# Antibody variants against an Apibacter DUF1508 protein

The binder covers a surface of β-strands and adjoining loops on a DUF1508 domain-containing protein from Apibacter. Aromatic and aliphatic side chains lie here among polar and charged groups.

Target sequence: MFEIFKDKEGAFFFRLKEKNGQIILESDGYTQKTNCQKGISSVKRNSKNEDRFEVKQASNKKWMFSLKSGNGQLVGTSSYFDSETDAKNGVRTVMKTAPVSETVDLSK

Starting antibody Fv: VH: QVQLVQSGAEVKKPGASVKVSCKAFGYTFLRYLMHWVRQAPGQGLEWVGWILPRFDWEKYAQKFQGRVTMTRDTSISTAYMELSRLRSDDTAVYYCARMSLNPEGFPRPVWGQGTMVTVSS VL: DIQMTQSPSSVSASVGDRVTIACRASQDKNVIVNWYQQRPGKAPQLLIYADSNLDSGVPSRFSGSGSGTDFTLTINSLQPEDFATYYCQQSNMDGSTFGGGTKLEIK

The predicted pose of the binder on its target:
Amino acid sequence: MFEIFKDKEGAFFFRLKEKNGQIILESDGYTQKTNCQKGISSVKRNSKNEDRFEVKQASNKKWMFSLKSGNGQLVGTSSYFDSETDAKNGVRTVMKTAPVSETVDLSK
Amino acid sequence: QVQLVQSGAEVKKPGASVKVSCKAFGYTFLRYLMHWVRQAPGQGLEWVGWILPRFDWEKYAQKFQGRVTMTRDTSISTAYMELSRLRSDDTAVYYCARMSLNPEGFPRPVWGQGTMVTVSS
Amino acid sequence: DIQMTQSPSSVSASVGDRVTIACRASQDKNVIVNWYQQRPGKAPQLLIYADSNLDSGVPSRFSGSGSGTDFTLTINSLQPEDFATYYCQQSNMDGSTFGGGTKLEIK
């Protein structure tokens, strides 16, 4: 499930939650809600292509992944994972669930 | 008030290192990329790299690979850029800037005041 | 890295003139281009984001256009406050690159 929310500065963000409520992908900030909604659509399109994901080990030895568009723009970043295998499983979860996930607007 | 406050001017000798700090105020430090951009006197803007504070995840311009390290301390909302093996052509004003790579996203970059780093013998 | 070739490097113009500044990307990677104005001793100020969108508060005499590898900033009817240096910038998740700058001077 995608959720749209605002921060204290009034910027719009989206996050993708798994069934257990864990956040698996988050966006950068948007100035307008409509652009945030387009960002969600971008996740749905780009998450179908595994090549749009990059799995990386961070400096603290935890793992994460990013999702990019075809033109290299950052679309979303994951939470931390303890292993490369867990991060790769997270990628597959986003690939399977994001295209079919509904959106809840919490910014109202 | 969204604001980036940088550390003060530095004078260094060739071969030394410099570490510039950038403290963020008024926004969620972890959620946005922090870029570092320099400008030598009378010259154009040159991108050095970025860090994503949430992950301590960074990218550097090829020119600076091996000489630059970008870090952060999330407990004090502060980003750092360290440049090693300094030479005279590293003399520049170094800016931190909150920017977004999101094409529909946050169009209002916030720049620090800049930190002059002078490298001279 | 994608190179951004900006031209001209300088231009002399009068108040009321129309000026066009060009940037060319070294690769057709569907880059997104921003434009900045910088006055001496100041940090750059955003003018145009995502090729053609004016930042809030930017006068309508500024416009951006282009796609692929070729991008332009146009200033219609120059005003005294427009004499500054202008930079294009491309960004993506792999990095960012600025053009070499265009100094716009009063004639």

Nothing here is measured: all structures and effects on binding are computed. The prefixes H: and L: mark the antibody's heavy and light chains, and residues without a prefix belong to the target. Numbering is sequential along each chain. Every change is made on the best design so far, initially the starting Fv.

## CDR-H2 and the CDR3 loops

The first change is H:L52D, in CDR-H2, where the leucine grazes T77. Introducing it decreases the binder's predicted affinity. The aspartate finds no lasting partner, H:R54 loses its hydrogen bond to the S78 backbone, and H:W57 leaves S66. A charge beside T77 probably unsettles the surrounding loop.

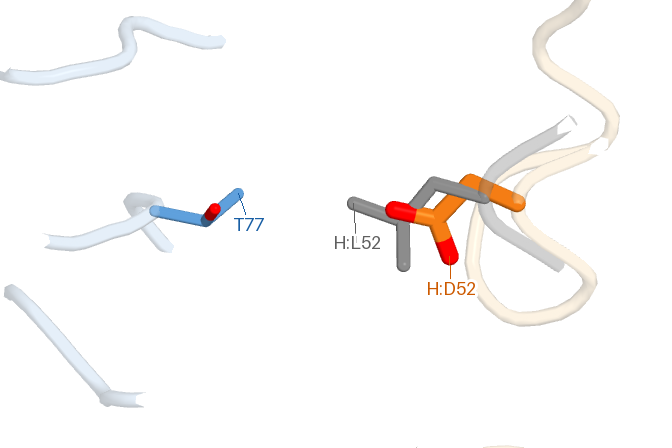
H:L52D near T77, with the old side chain in gray, the new one in orange and target residues in blue. Here and below, any dashes link polar atoms that lie close in one sampled model; the discussion ignores those that don't recur across predictions.

H:K59Y replaces a CDR-H2 lysine that has no steady contact with the target. Relative to the best design so far, predicted binding deteriorates sharply. The variant cannot be placed reliably on the target, so contacts cannot explain the loss.

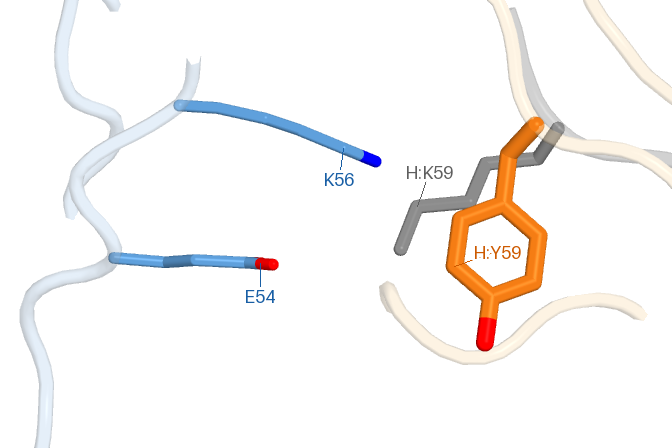
H:K59Y, shown with E54 and K56.

In CDR-H3, H:P107L replaces a proline that brushes T31. The prediction is essentially no change in binding. Leucine rests against G29, apparently to little benefit, and the proline stays.

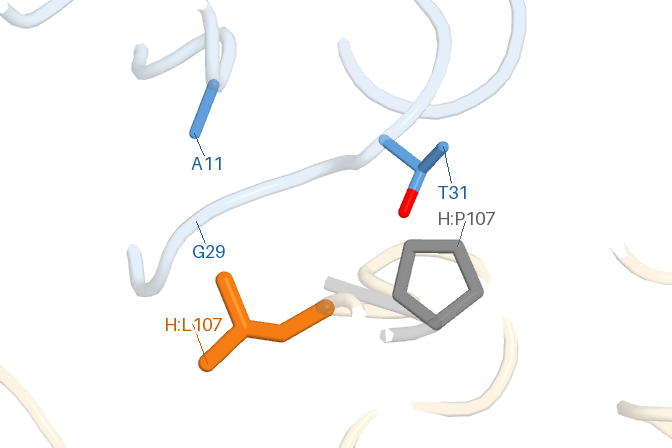
H:P107L with A11, G29 and T31, the old binder overlaid on the new pose.

L:S91D alters a CDR-L3 serine whose backbone hydrogen-bonds to Q73. According to the prediction, it makes the binder worse at holding the target. The new pose is uncertain, so a penalty for burying charge beside that bond is only a possibility.

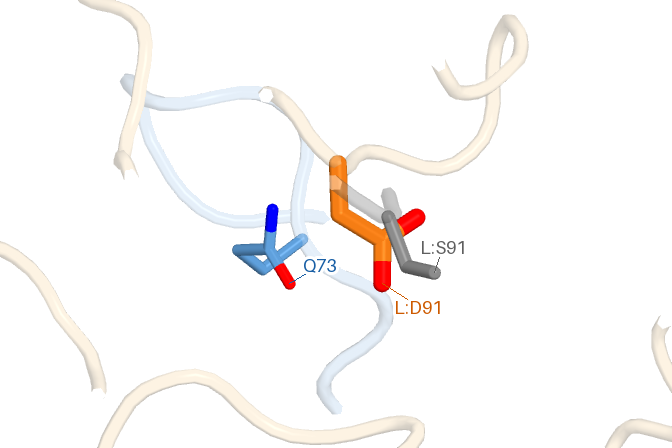
L:S91D beside Q73.

H:F55L replaces a CDR-H2 phenylalanine lying against M64, T77 and Y80. Introducing it is expected to raise binding, and it is carried forward. Leucine keeps those partners and adds a backbone hydrogen bond to Y80, while H:W57 reaches T77. Contacts from H:D56 to S59 and from L:N30 to N71 lapse. The smaller hydrophobe may let the loop settle more snugly.

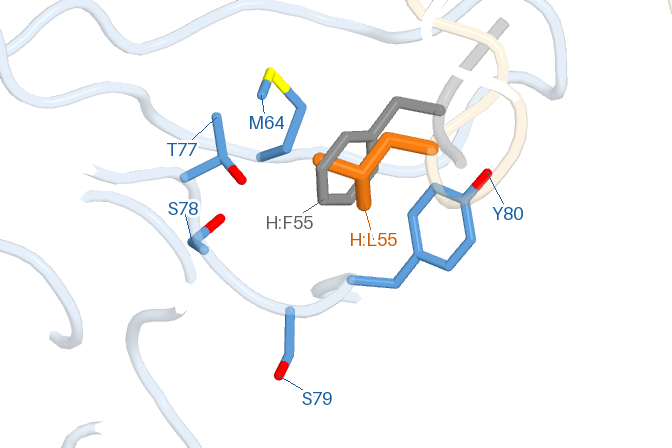
H:F55L among M64, T77, S78, S79 and Y80.

## CDR-H3 at D28, Q73 and E9

H:S100H replaces a serine that hydrogen-bonds to D28. In computed binding, this variant is severely impaired. Histidine only skims D28, and H:N102 loses a hydrogen bond to the G29 backbone. The ring is probably too bulky for this polar network.

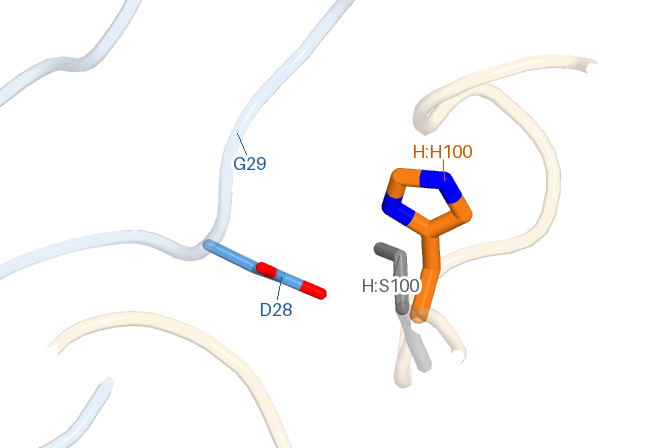
H:S100H beside D28 and G29.

H:P103L exchanges a proline that is now in light contact with Q73. Introducing it leaves predicted affinity about the same, and it is not adopted. Leucine touches Q73 just as lightly, suggesting that its extra reach goes unused.

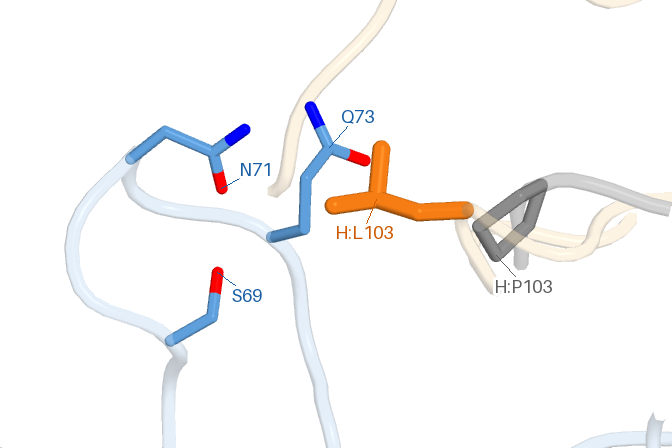
H:P103L with S69, N71 and Q73.

H:R98I replaces an arginine that forms a salt bridge with E9. Against the best design so far, modelled binding deteriorates. Isoleucine makes no stable contact, and H:N102 loses its bond to G29. Hydrogen bonds appear elsewhere, to L74, Y30 and N71, but seem unable to make up for the charge pair.

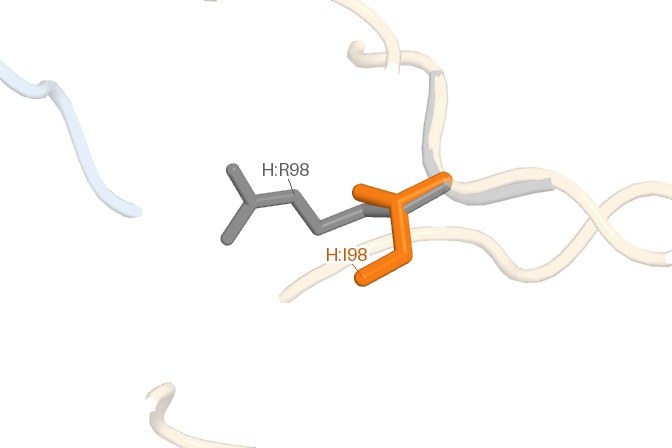
H:R98I, the old binder overlaid on the new pose, with no target residue near enough to draw.

## The surface around L74

L:M93I changes a CDR-L3 methionine that rests on K68 and L74. The prediction is a better binder, and the change is kept. Isoleucine retains both partners and restores the packing and backbone-to-backbone hydrogen bond with G72 seen in the starting design. Its branched, less flexible side chain may steady the loop.

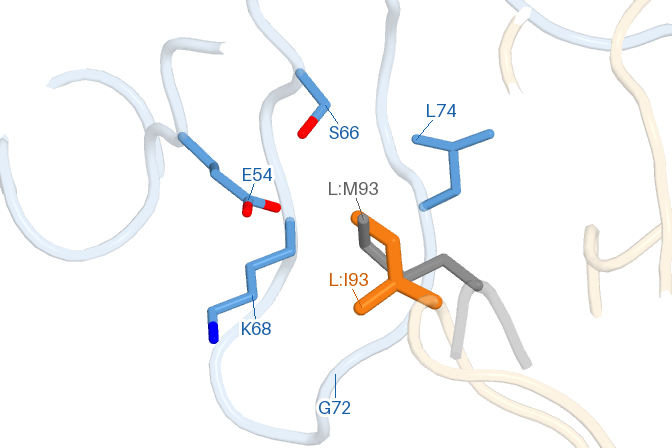
L:M93I with E54, S66, K68, G72 and L74.

H:W57Y replaces a CDR-H2 tryptophan spread across K56, M64, S66, L74 and T77. According to the prediction, the binder now holds the target less well. Tyrosine hydrogen-bonds to S66, and the H:E58 backbone to K56, but the new ring misses L74 and H:L55 loses M64. The broad indole surface appears to be worth more than the added polar bonds.

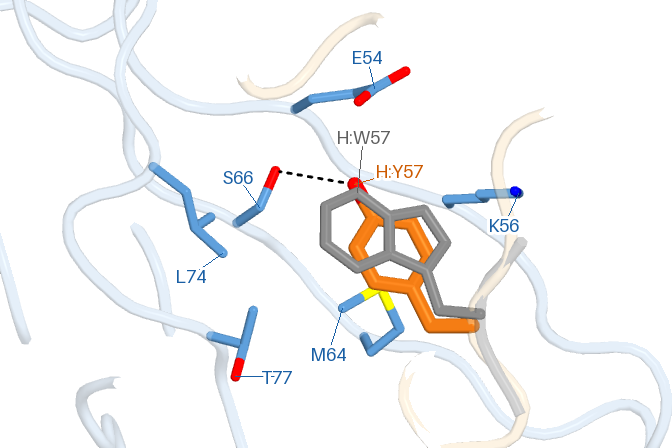
H:W57Y among K56, M64, S66, L74 and T77.

## CDR-H3 and the loop from D28 to T31

H:R108N replaces an arginine without a regular partner on the target. Introducing it is predicted to raise binding, so it joins the best design so far. Asparagine has no steady contact in this design either, and H:E58 loses a hydrogen bond to S59. The contacts do not explain the gain.

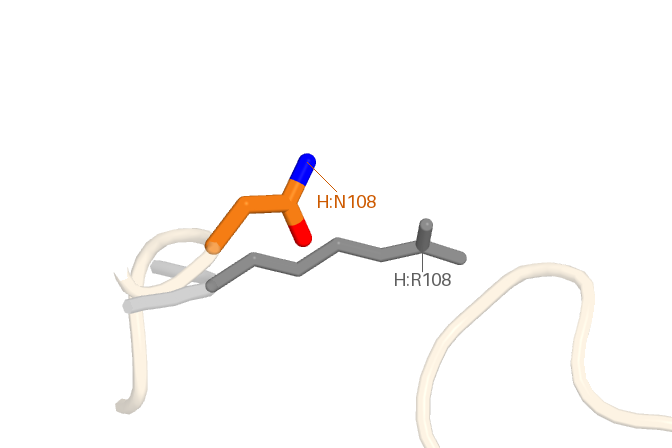
H:R108N, with no target residue near enough to draw.

H:G105Y puts a ring where glycine lightly meets G29, Y30 and T31. In predicted binding, the variant is practically unchanged, and glycine stays. Tyrosine lies against Y30 and N35 and bonds to T31 through its backbone, while H:F106 gains G29 and Y30. However, H:N102 releases Y30 and H:P103 leaves Q73, so gains and losses plausibly cancel.

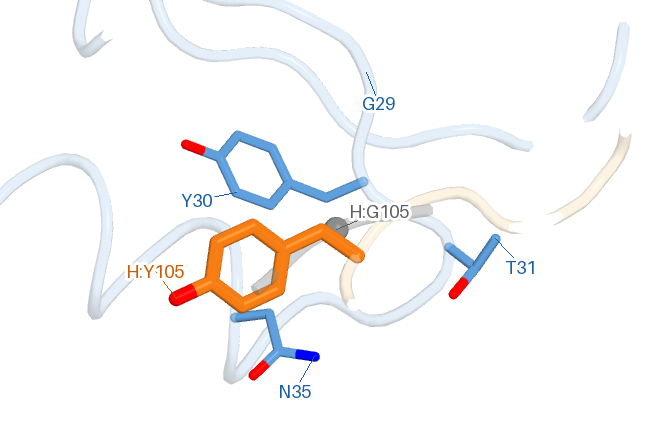
H:G105Y with G29, Y30, T31 and N35.

H:F106H replaces a phenylalanine that grazes G29 and T31. Introducing it increases computed affinity, and it is retained. Histidine settles against T31 and the hydrogen bonds rearrange: H:S100 switches from D28 to the G29 backbone, the H:L101 backbone takes up D28, and H:T28 engages D7. Bonds from H:N102 to Y30 and from the H:E104 backbone to N35 disappear. A smaller, more polar ring may suit this polar loop better.

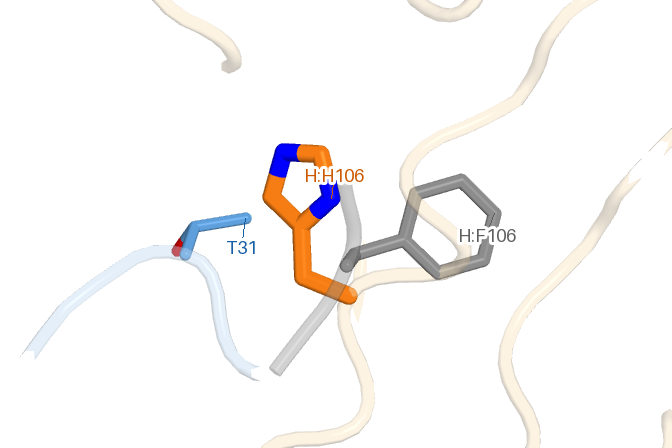
H:F106H beside T31.

H:N102L replaces an asparagine that lies against D28 and Y30 and hydrogen-bonds to D28 and the G29 backbone. Relative to the best design so far, predicted binding holds about level, and asparagine stays. Leucine covers the same residues without those bonds, and H:S100 and H:L101 lose their bonds to this loop. New packing and a salt bridge from H:K59 to E54 may compensate.

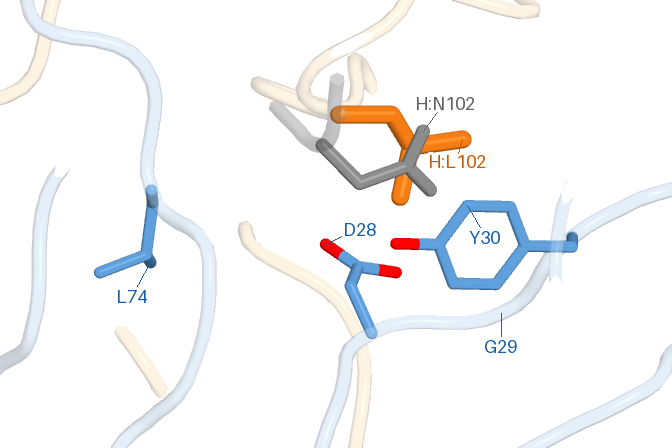
H:N102L with D28, G29, Y30 and L74.

## CDR-H1 and CDR-H2 at S59, D7 and E26

H:D56S removes the charge from an aspartate that just reaches S59 and Y80. The computed result is no appreciable change in binding, and the variant is set aside. Serine makes equally faint contact, although the L:N30 backbone regains N71. The charge here seems to contribute little.

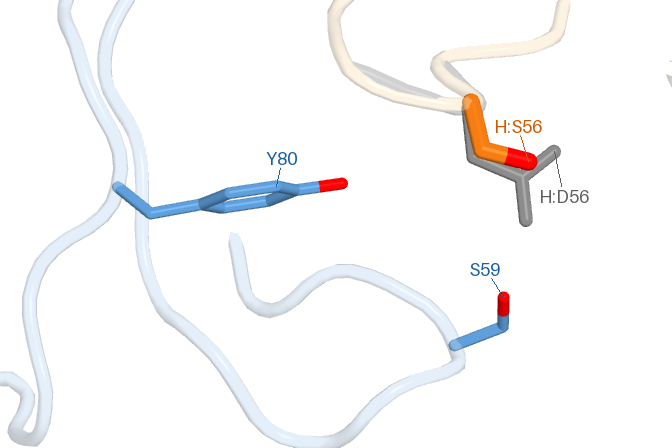
H:D56S near S59 and Y80.

In CDR-H1, H:T28R replaces the threonine that hydrogen-bonds to D7. According to the prediction, the binder is hardly better or worse at holding the target, so threonine remains. Arginine stretches over F5, D7 and F13, probably an even exchange of a hydrogen bond for packing.

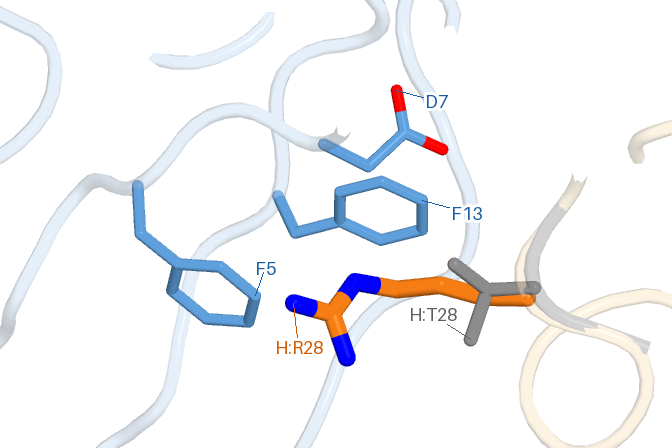
H:T28R with F5, D7 and F13.

H:R54I replaces a CDR-H2 arginine that forms a salt bridge with E26 and hydrogen-bonds to T77 and S78. Introducing it is expected to leave binding roughly intact, and it is not carried forward. Isoleucine merely brushes E26 and Y80, while H:R31 gains a bond to the E26 backbone and H:T28 adds contact with D7. These adjustments may offset the loss, or the arginine's bonds may barely repay the cost of shedding its water.

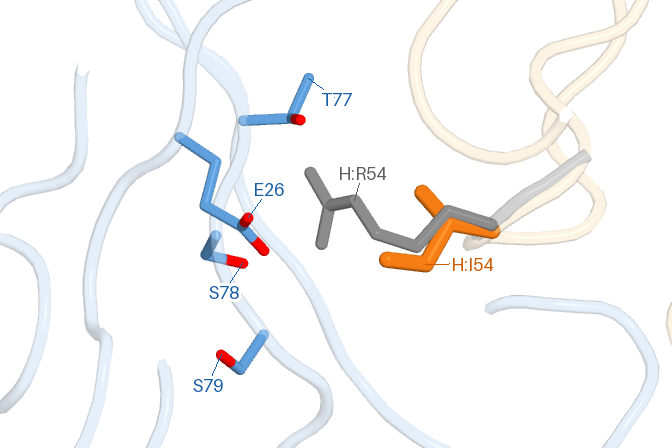
H:R54I with E26, T77, S78 and S79.

## The interface as a whole

The best design overall combines H:F55L, H:F106H, H:R108N and L:M93I. Its predicted binding is far better than that of the starting Fv, and its interface is modelled with confidence.

Final sequence: VH: QVQLVQSGAEVKKPGASVKVSCKAFGYTFLRYLMHWVRQAPGQGLEWVGWILPRLDWEKYAQKFQGRVTMTRDTSISTAYMELSRLRSDDTAVYYCARMSLNPEGHPNPVWGQGTMVTVSS VL: DIQMTQSPSSVSASVGDRVTIACRASQDKNVIVNWYQQRPGKAPQLLIYADSNLDSGVPSRFSGSGSGTDFTLTINSLQPEDFATYYCQQSNIDGSTFGGGTKLEIK

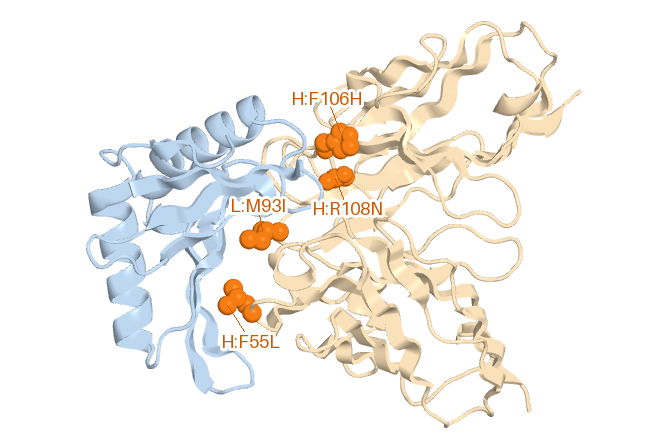
The whole final complex, with the target in pale blue, the binder in pale orange and side chains that differ from the start as orange spheres.

The predictions favor hydrophobic side chains fitted to their sites: leucine at H:55 against M64, T77 and Y80, a broad tryptophan at H:57 reaching L74, and isoleucine at L:93 against K68, G72 and L74. On the polar side, they favor arginine at H:98 opposite E9, a small serine at H:100 beside D28 and G29, and histidine at H:106 against T31. Asparagine is preferred to arginine at H:108, although its contact with T31 in the final complex is absent when it is introduced.

The substitutions tried at H:28, H:54, H:56, H:102, H:103, H:105 and H:107 are tolerated without benefit, so even a well-connected residue can be replaceable. The predictions argue against aspartate at H:52 or L:91, a smaller ring at H:57 and loss of the E9 salt bridge. They argue most strongly against a bulky histidine at H:100 and, for reasons the contacts leave open, tyrosine at H:59.